Side-chain swaps in a nanobody designed against TagF

The target is the bacterial type VI secretion system-associated protein TagF: MKKFQLQFQPEYLNQSKYGSITAPVFFDWGDRQFPELGWSDFPVDIVEWWLNALSKMILENRDEGELSFMDGPHLIRLYRTSDTNFEFVCINRVPDMASIDLIEETEFVRNVDLGVLCSELLKTAQNIVFSCEKRNYQSKELDLLRESIKHFKNIVIN

The starting binder is a 116-residue nanobody: QVQLVESGGGLVQPGGRLRLSCAASGFTFDEWYMQWYRQSPGTERELVAAINHNGVHTDYGDSVKGRFTISRDNAKTTVYLEMNSLKPEDTATYYCSAWRRRTLYWGRGTQVTVSS

Predicted starting complex, target first:
């Protein structure tokens, strides 16, 4: 079974001149990464979105969900395959030149255990908050992430 | 008001080079994924190159790898496409685009013609 991790590299944590917080954040199966190894994005924003997406799937017993990246056309579509397992469809979006719609092109597919996904997501979200607080970063988005962590913990603690 | 303005196109002989620029305004440029697309008459637009918000990650269409280089200057809010070893099949209108999550902006394009 291939090891699944959500990677966050706080040594590269930075706050831009516009106040946005950036760092490498990506999914890692060992043999493959998505979007790619060391992918830099907006971890405070996107991990907050991922917590909310997964919370909604669990509370509403949904079979489908979306984990989107901000910096590029990358997303993962989640499909429930059992009570405890999800299929991760790793996708790049391509503009449809004939319309305003986006075409989804599958790069690859992996299976992930729900419990592992929850633990990796929560651990990473908490590490993001800790790393930002250590640097005295402030933002509305960081406040939203703290609230989403609180709600997610309540959901995953039986 | 969002604007993407391409420049630097023109007529060039095979084997030549050009540098395209896309000047951006009206949005937080250093937070956006930038792309170059091209479209030849009678074809669909195709990806030429892409560069992420801080310039660390780049991607290229197969037909231009090793010949074209994308870069960005966030202080000047400009993205560049350095085109080397140009071929007649590189003849197209080149479009700059900006992407963030589900929002996509397009420039008006600049013409590149590669002809003997």
């Amino acid at each position: 079974m291939k090891k699944f991790q959500l990677q966050f590299q706080p040594e590269y944590l930075n706050q831009s001149k516009y106040g946005s917080i950036t760092a490498p954040v990506f999914f890692d199966w060992g043999d493959r990464q998505f979007p790619e190894l060391g992918w830099s994005d907006f971890p405070v924003d996107i991990v907050e979105w991922w917590l909310n997406a997964l919370s909604k799937m669990i509370l509403e017993n949904r079979d489908e969900g979306e984990l989107s990246f901000m910096d590029g056309p990358h997303l993962i579509r989640l499909y429930r395959t059992s009570d405890t397992n999800f299929e991760f469809v790793c996708i790049n979006r391509v503009p449809d030149m004939a319309s305003i719609d986006l075409i989804e092109e599958t790069e690859f597919v992996r299976n992930v255990d729900l419990g592992v996904l929850c633990s990796e997501l929560l651990k990473t979200a908490q590490n993001i908050v800790f790393s930002c607080e250590k640097r005295n970063y402030q933002s509305k988005e960081l406040d939203l992430l703290r609230e989403s962590i609180k709600h997610f913990k309540n959901i995953v603690i039986n | 008001q969002v604007q993407l303005v391409e420049s630097g196109g023109g007529l060039v002989q095979p084997g030549g080079r050009l540098r395209l620029s896309c000047a951006a305004s009206g949005f937080t440029f250093d937070e956006w994924y930038m792309q170059w697309y091209r479209q030849s008459p009678g074809t669909e637009r195709e990806l030429v190159a892409a560069i992420n918000h801080n310039g660390v990650h780049t991607d290229y269409g197969d037909s231009v790898k090793g010949r074209f280089t994308i870069s960005r200057d966030n202080a000047k809010t400009t993205v560049y496409l350095e085109m080397n070893s140009l071929k007649p099949e590189d003849t197209a209108t080149y479009y700059c685009s900006a992407w963030r999550r589900r929002t996509l902006y397009w420039g008006r394009g600049t013409q590149v013609t590669v002809s003997s």

The site on TagF is mostly strand and loop. In the starting design, CDR1 meets target Y18, S20 and F42, while binder Y33 and CDR2 cover the target's 36–40 loop and D71. CDR3 reaches target W49, E66, M70 and R93, and framework residues lie against target P95 and M97. Numbering runs sequentially along each chain, without an antibody scheme.

All structures and binding effects come from computation, not experiment. Each trial is compared with the parent, the best design up to that point, and swapped positions are always the binder's.

Trial 1 swaps E to D at position 31 in CDR1 and is predicted to improve binding. Both acids hydrogen-bond to target S20 and rest against target F42, although D31 no longer packs against S20. The shorter side chain may make the same bond with less flexibility to give up. D31 is carried forward.

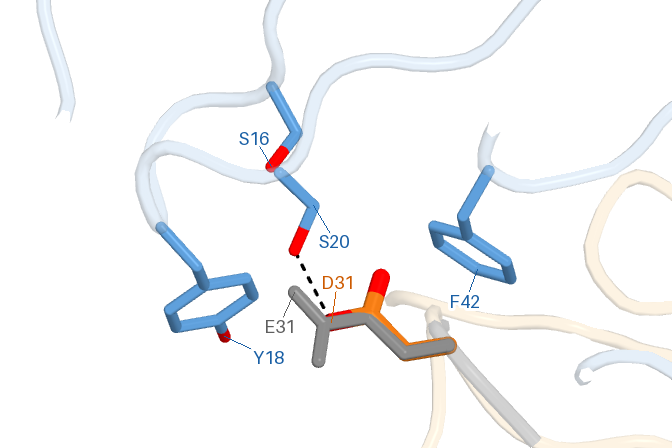
E to D at position 31 beside target Y18, S20 and F42, with the old side chain gray, the new one orange and target residues blue. Each close-up shows one of several predicted models, with close polar atoms joined by dashes; the text follows the consensus of the predictions, so the two can differ.

Trial 2 combines D to Y at position 31 with R to T at position 102 in CDR3, and is predicted to impair binding greatly. Y31 trades the hydrogen bond to target S20 for one to the backbone of target Y18. T102 gives up a salt bridge with target E66 and only grazes target R93. Either swap could be responsible, and neither is kept.

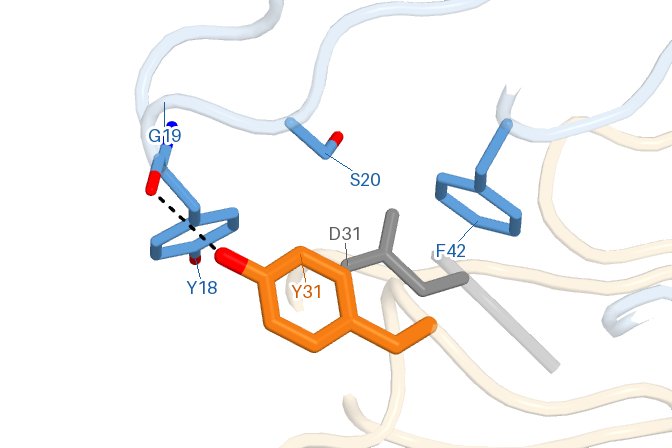
D to Y at position 31, with target Y18, S20 and F42.

In trial 3, N to S at position 52 in CDR2 is predicted to be beneficial. In the parent, N52 only brushes target W39, S40 and D71, and S52 retains just the faint contact with D71. No new interaction explains the gain, though a smaller residue may let the loop settle more easily. S52 joins the parent.

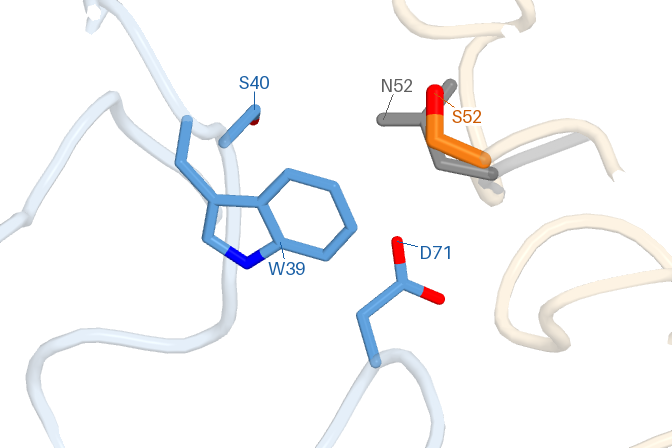
N to S at position 52, with target W39, S40 and D71.

Trial 4, D to M at position 31, is predicted to be strongly deleterious. M31 lies against target S20 and F42 but loses the hydrogen bond to S20. Nonpolar contact seems a poor substitute, even with a bond gained between binder H57 and the backbone of target S40. The parent keeps D31.

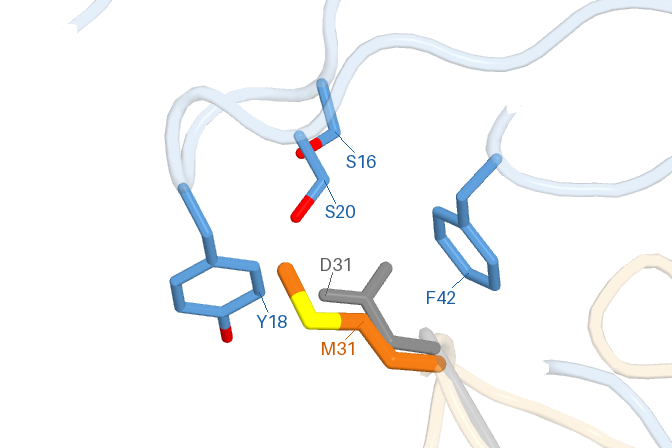
D to M at position 31, with target Y18, S20 and F42.

R to K at position 101 in CDR3, trial 5, is predicted to impair binding. Both residues lean on target W49 and form a backbone-to-backbone hydrogen bond with target M70, so the contacts do not account for the loss. The flat guanidinium group may suit the tryptophan better than an amine does. R101 stays.

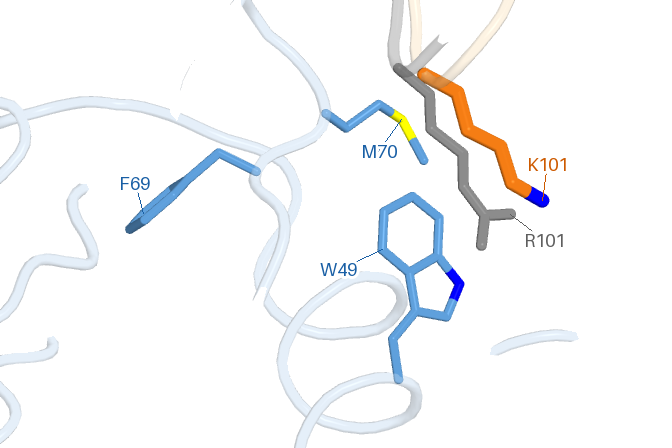
R to K at position 101, with target W49, F69 and M70.

Trial 6 swaps S to G at position 52 and is predicted to be neutral. Like serine, glycine makes only glancing contact with target D71, while binder W99 loses its contact with target P95. The serine hydroxyl appears to add little, consistent with small size being what matters here. The parent retains S52.

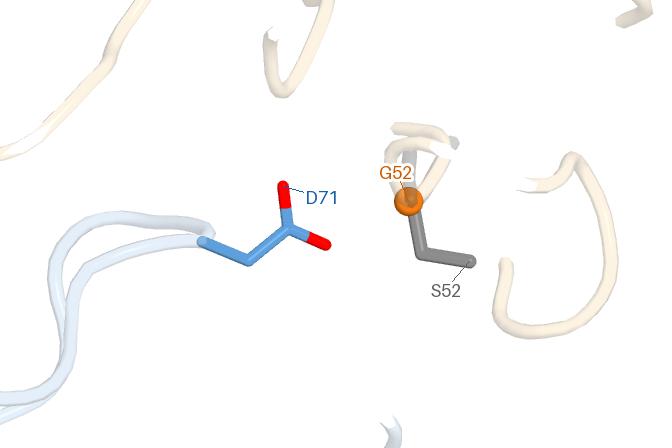
S to G at position 52, with target D71.

Trial 7 pairs D to N at position 31 with L to W at position 104 in CDR3, and a large loss of binding is predicted. In the parent, D31 bonds to target S20 and L104 rests on target P95. The variant cannot be placed reliably on the target, so its contacts are unknown. Lost charge, added bulk or both could be the cause, and both swaps are dropped.

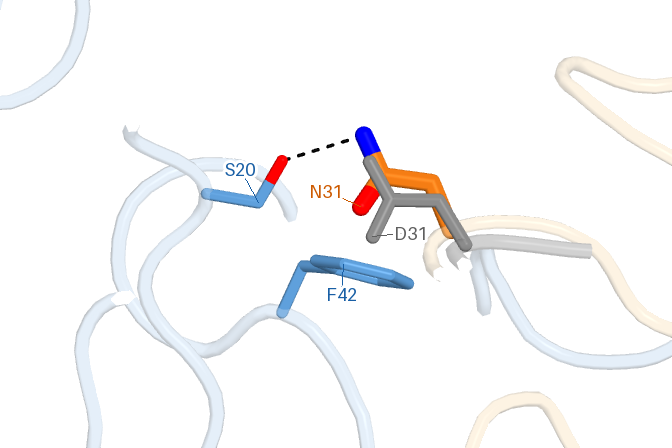
D to N at position 31, with target S20 and F42.

In trial 8, D to Y at position 31, now alone, is predicted to impair binding severely. Y31 loses the bond to target S20 and scarcely reaches target F42. Binder T28 also leaves target Y18, and binder W99 leaves target P95, suggesting that the ring disturbs the wider fit. This swap alone could account for the result of trial 2, and it is discarded.

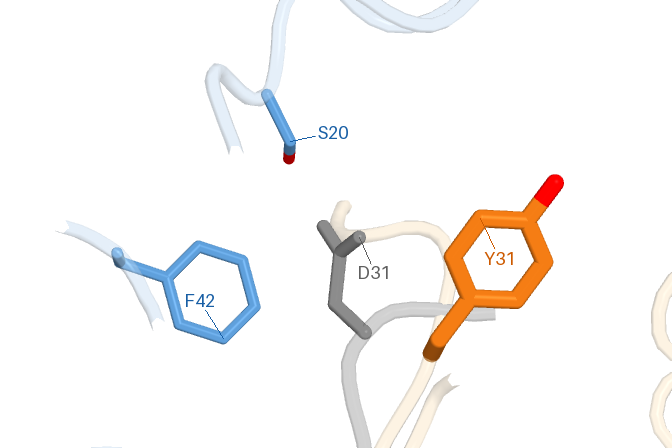
D to Y at position 31, with target S20 and F42.

Trial 9, N to S at position 54 in CDR2, is predicted to be highly deleterious. The parent's N54 hydrogen-bonds to target S40, whereas S54 makes no lasting contact with TagF. Serine is polar but probably too short to span the gap. N54 remains.

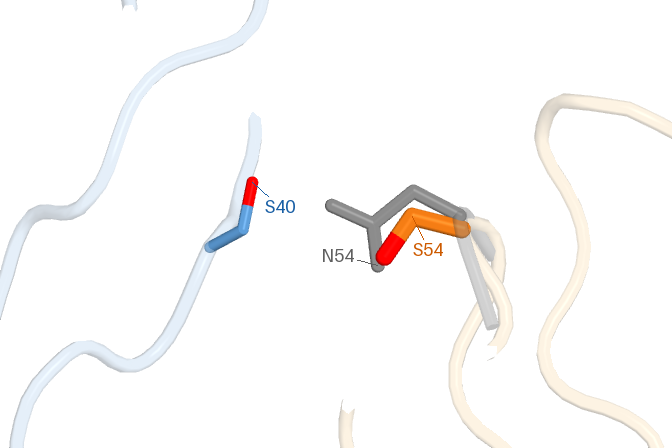
N to S at position 54, with target S40.

Trial 10 swaps D to V at position 31 and is predicted to impair binding sharply. V31 still meets target F42, but its nonpolar side chain cannot bond to target S20. As with methionine, a new bond from binder H57 to the target S40 backbone does not compensate, and D31 is retained.

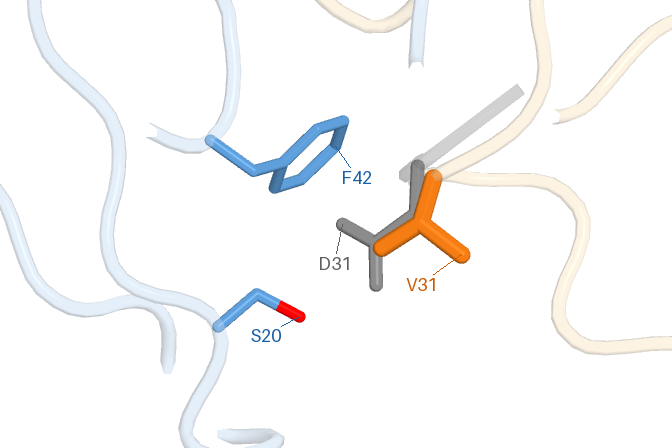
D to V at position 31, with target S20 and F42.

In trial 11, N to G at position 54 is predicted to be deleterious. The hydrogen bond from this position to target S40 disappears with the side chain, while binder H57 gains its bond to the S40 backbone. That bond, or glycine's backbone freedom, may explain why the penalty is smaller than for serine. The parent is unchanged.

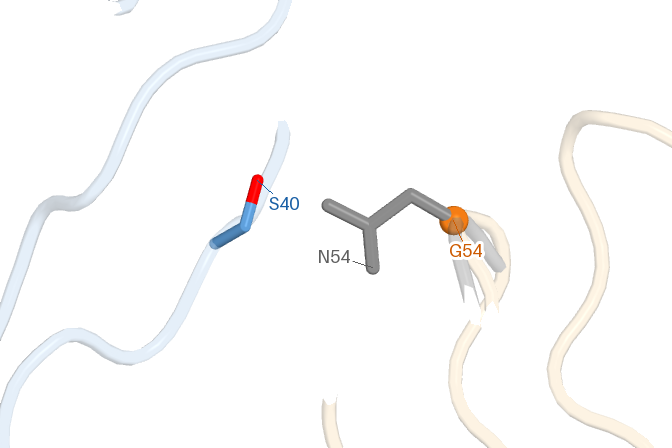
N to G at position 54, with target S40.

R to L at position 100 in CDR3, trial 12, is predicted to impair binding substantially. R100 lies against target M70, but L100 finds no stable partner. Binder H53 also loses a hydrogen bond to target D71, binder W99 leaves target P95, and binder R102 replaces R101 against target W49. The long arginine may help hold CDR3 in position, and it stays.

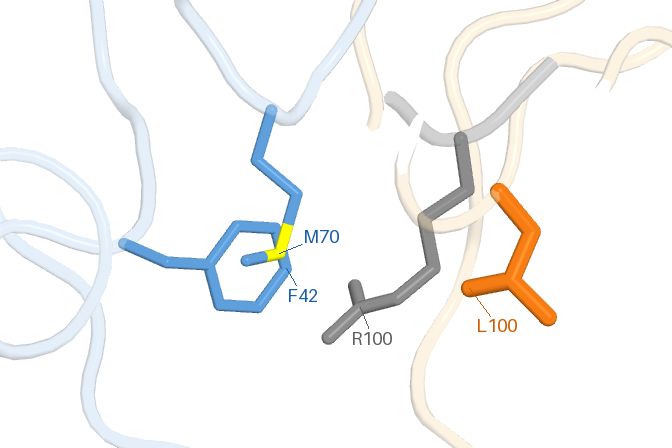
R to L at position 100, with target F42 and M70.

Trial 13 combines D to N at position 31 with R to H at position 100, and is predicted to be deleterious. N31 loses the bond to target S20, and H100 does not hold on to target M70. Binder T28 leaves target Y18, while binder H53 loses contact with target F42 and exchanges a bond to target D71 for one to S40. The blame cannot be divided between the swaps, and neither is adopted.

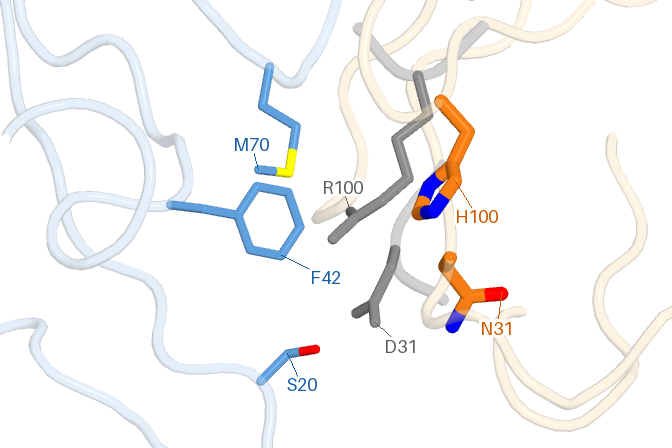
D to N at position 31 and R to H at position 100, with target S20, F42 and M70.

For trial 14, N to L at position 54, the prediction is a large impairment of binding. Leucine is close to asparagine in size but lacks the amide, so it merely skims target T22 and S40 and forms no hydrogen bond. Filling the space is apparently not enough, and N54 is kept.

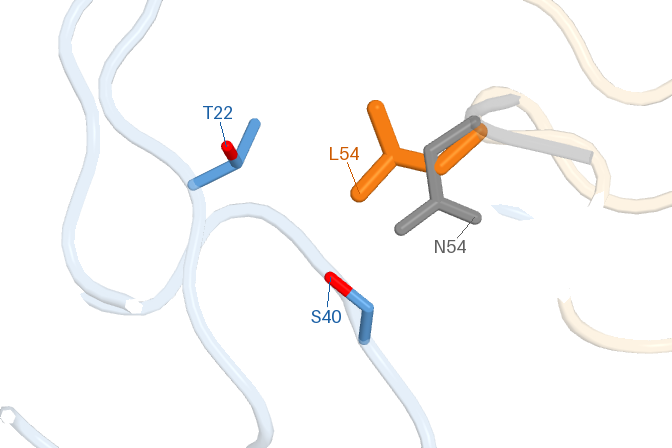
N to L at position 54, with target T22 and S40.

Trial 15 swaps H to F at position 53 in CDR2 and is predicted to improve binding. Both rings sit among target T22, S40, F42 and D71, and both residues bond to D71 through their backbone. Phenylalanine gives up the side-chain hydrogen bond to D71, while binder H57 gains a bond to the target S40 backbone. A larger, less polar ring probably suits the space beside F42 and costs less to remove from water. F53 is carried forward.

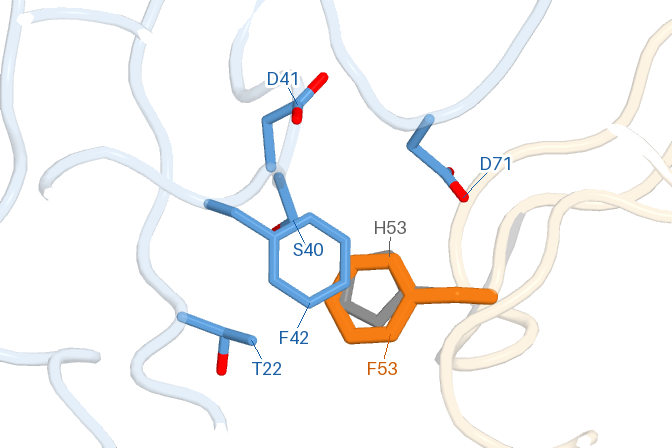
H to F at position 53, with target T22, S40, F42 and D71.

In trial 16, D to R at position 30 in CDR1 is predicted to impair binding. Either residue lies against target Y18, but binder H57 loses its bond to the target S40 backbone. The local contacts give no clear reason, although a positive charge may be unwelcome near target K17. D30 stays.

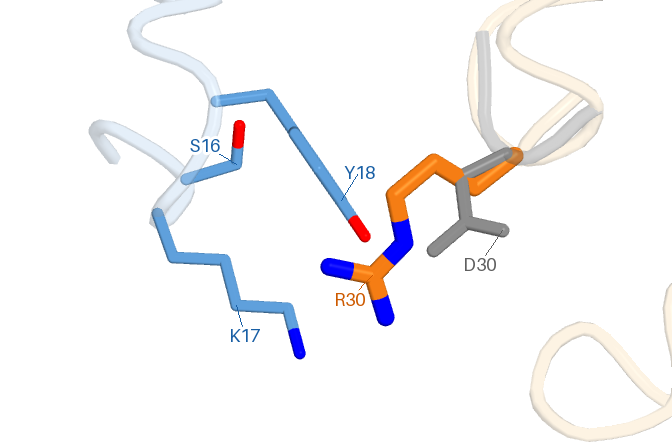
D to R at position 30, with target S16, K17 and Y18.

Trial 17 repeats N to L at position 54, now beside F53, and is predicted to be strongly deleterious. In this parent N54 has only slight contact with target S40, yet the leucine variant yields no dependable bound structure. Asparagine may therefore matter beyond its hydrogen bond, perhaps by shaping the CDR2 turn. It is again retained.

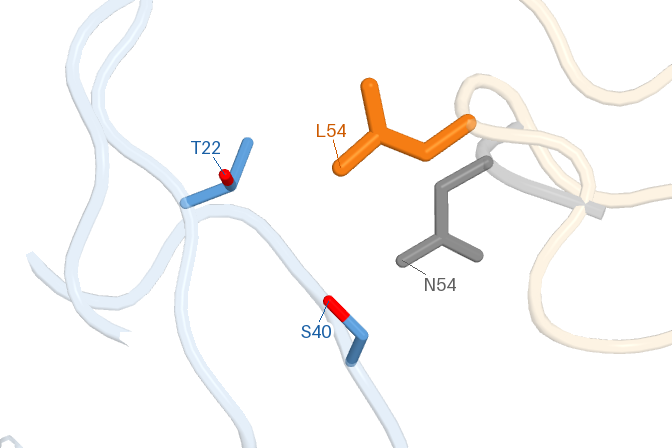
N to L at position 54, with target T22 and S40.

Trial 18 pairs R to F at position 101 with R to D at position 102, and is predicted to be beneficial. F101 preserves the contact with target W49 and the backbone bond to target M70. It adds packing against target S68 and M70, and a backbone hydrogen bond to target R93. D102 forfeits the salt bridge with target E66 but removes a positive charge close to R93, which it only grazes. Binder H57 loses some contact with target G38 and S40, and binder W99 loses a bond to the target G72 backbone. Better aromatic packing and reduced repulsion could each contribute, but neither swap is tested alone. Both are kept.

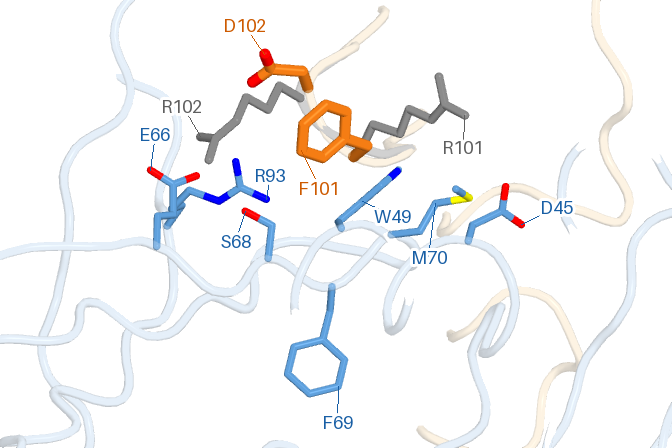
R to F at position 101 and R to D at position 102, with target W49, E66, S68, M70 and R93.

The best design carries D31, S52, F53, F101 and D102. Its interface is modelled with confidence, and it is predicted to bind far better than the starting design.

Its sequence is: QVQLVESGGGLVQPGGRLRLSCAASGFTFDDWYMQWYRQSPGTERELVAAISFNGVHTDYGDSVKGRFTISRDNAKTTVYLEMNSLKPEDTATYYCSAWRFDTLYWGRGTQVTVSS

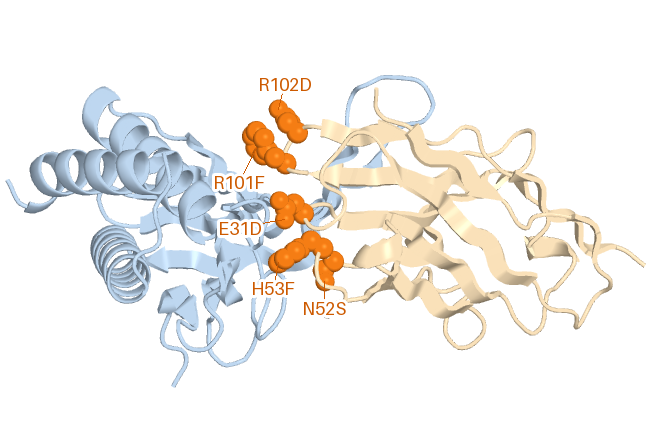
The whole final complex, with the target pale blue, the binder pale orange and side chains that differ from the start as orange spheres.

Against TagF, the predictions favor a few closely fitted polar residues alongside aromatic packing. Binder position 31 does best with a short acid that bonds to target S20 next to F42. In CDR2, they favor a small residue at 52, phenylalanine at 53 beside target T22 and F42, and asparagine at 54 near target S40. In CDR3, they favor arginine at 100 against target M70, and the pair F101 and D102, which sets a ring against target W49 and removes a positive charge near R93.

Binder Y33, H57 and W99 also carry the modelled interface, covering target E36, W39, D71 to P73 and R93, while binder Y37, L104 and W106 meet target P95. None of these is varied on its own, so their best side chains remain unknown. The predictions argue against bulky or nonpolar residues at 31, serine, glycine or leucine at 54, leucine at 100, lysine at 101 and arginine at 30.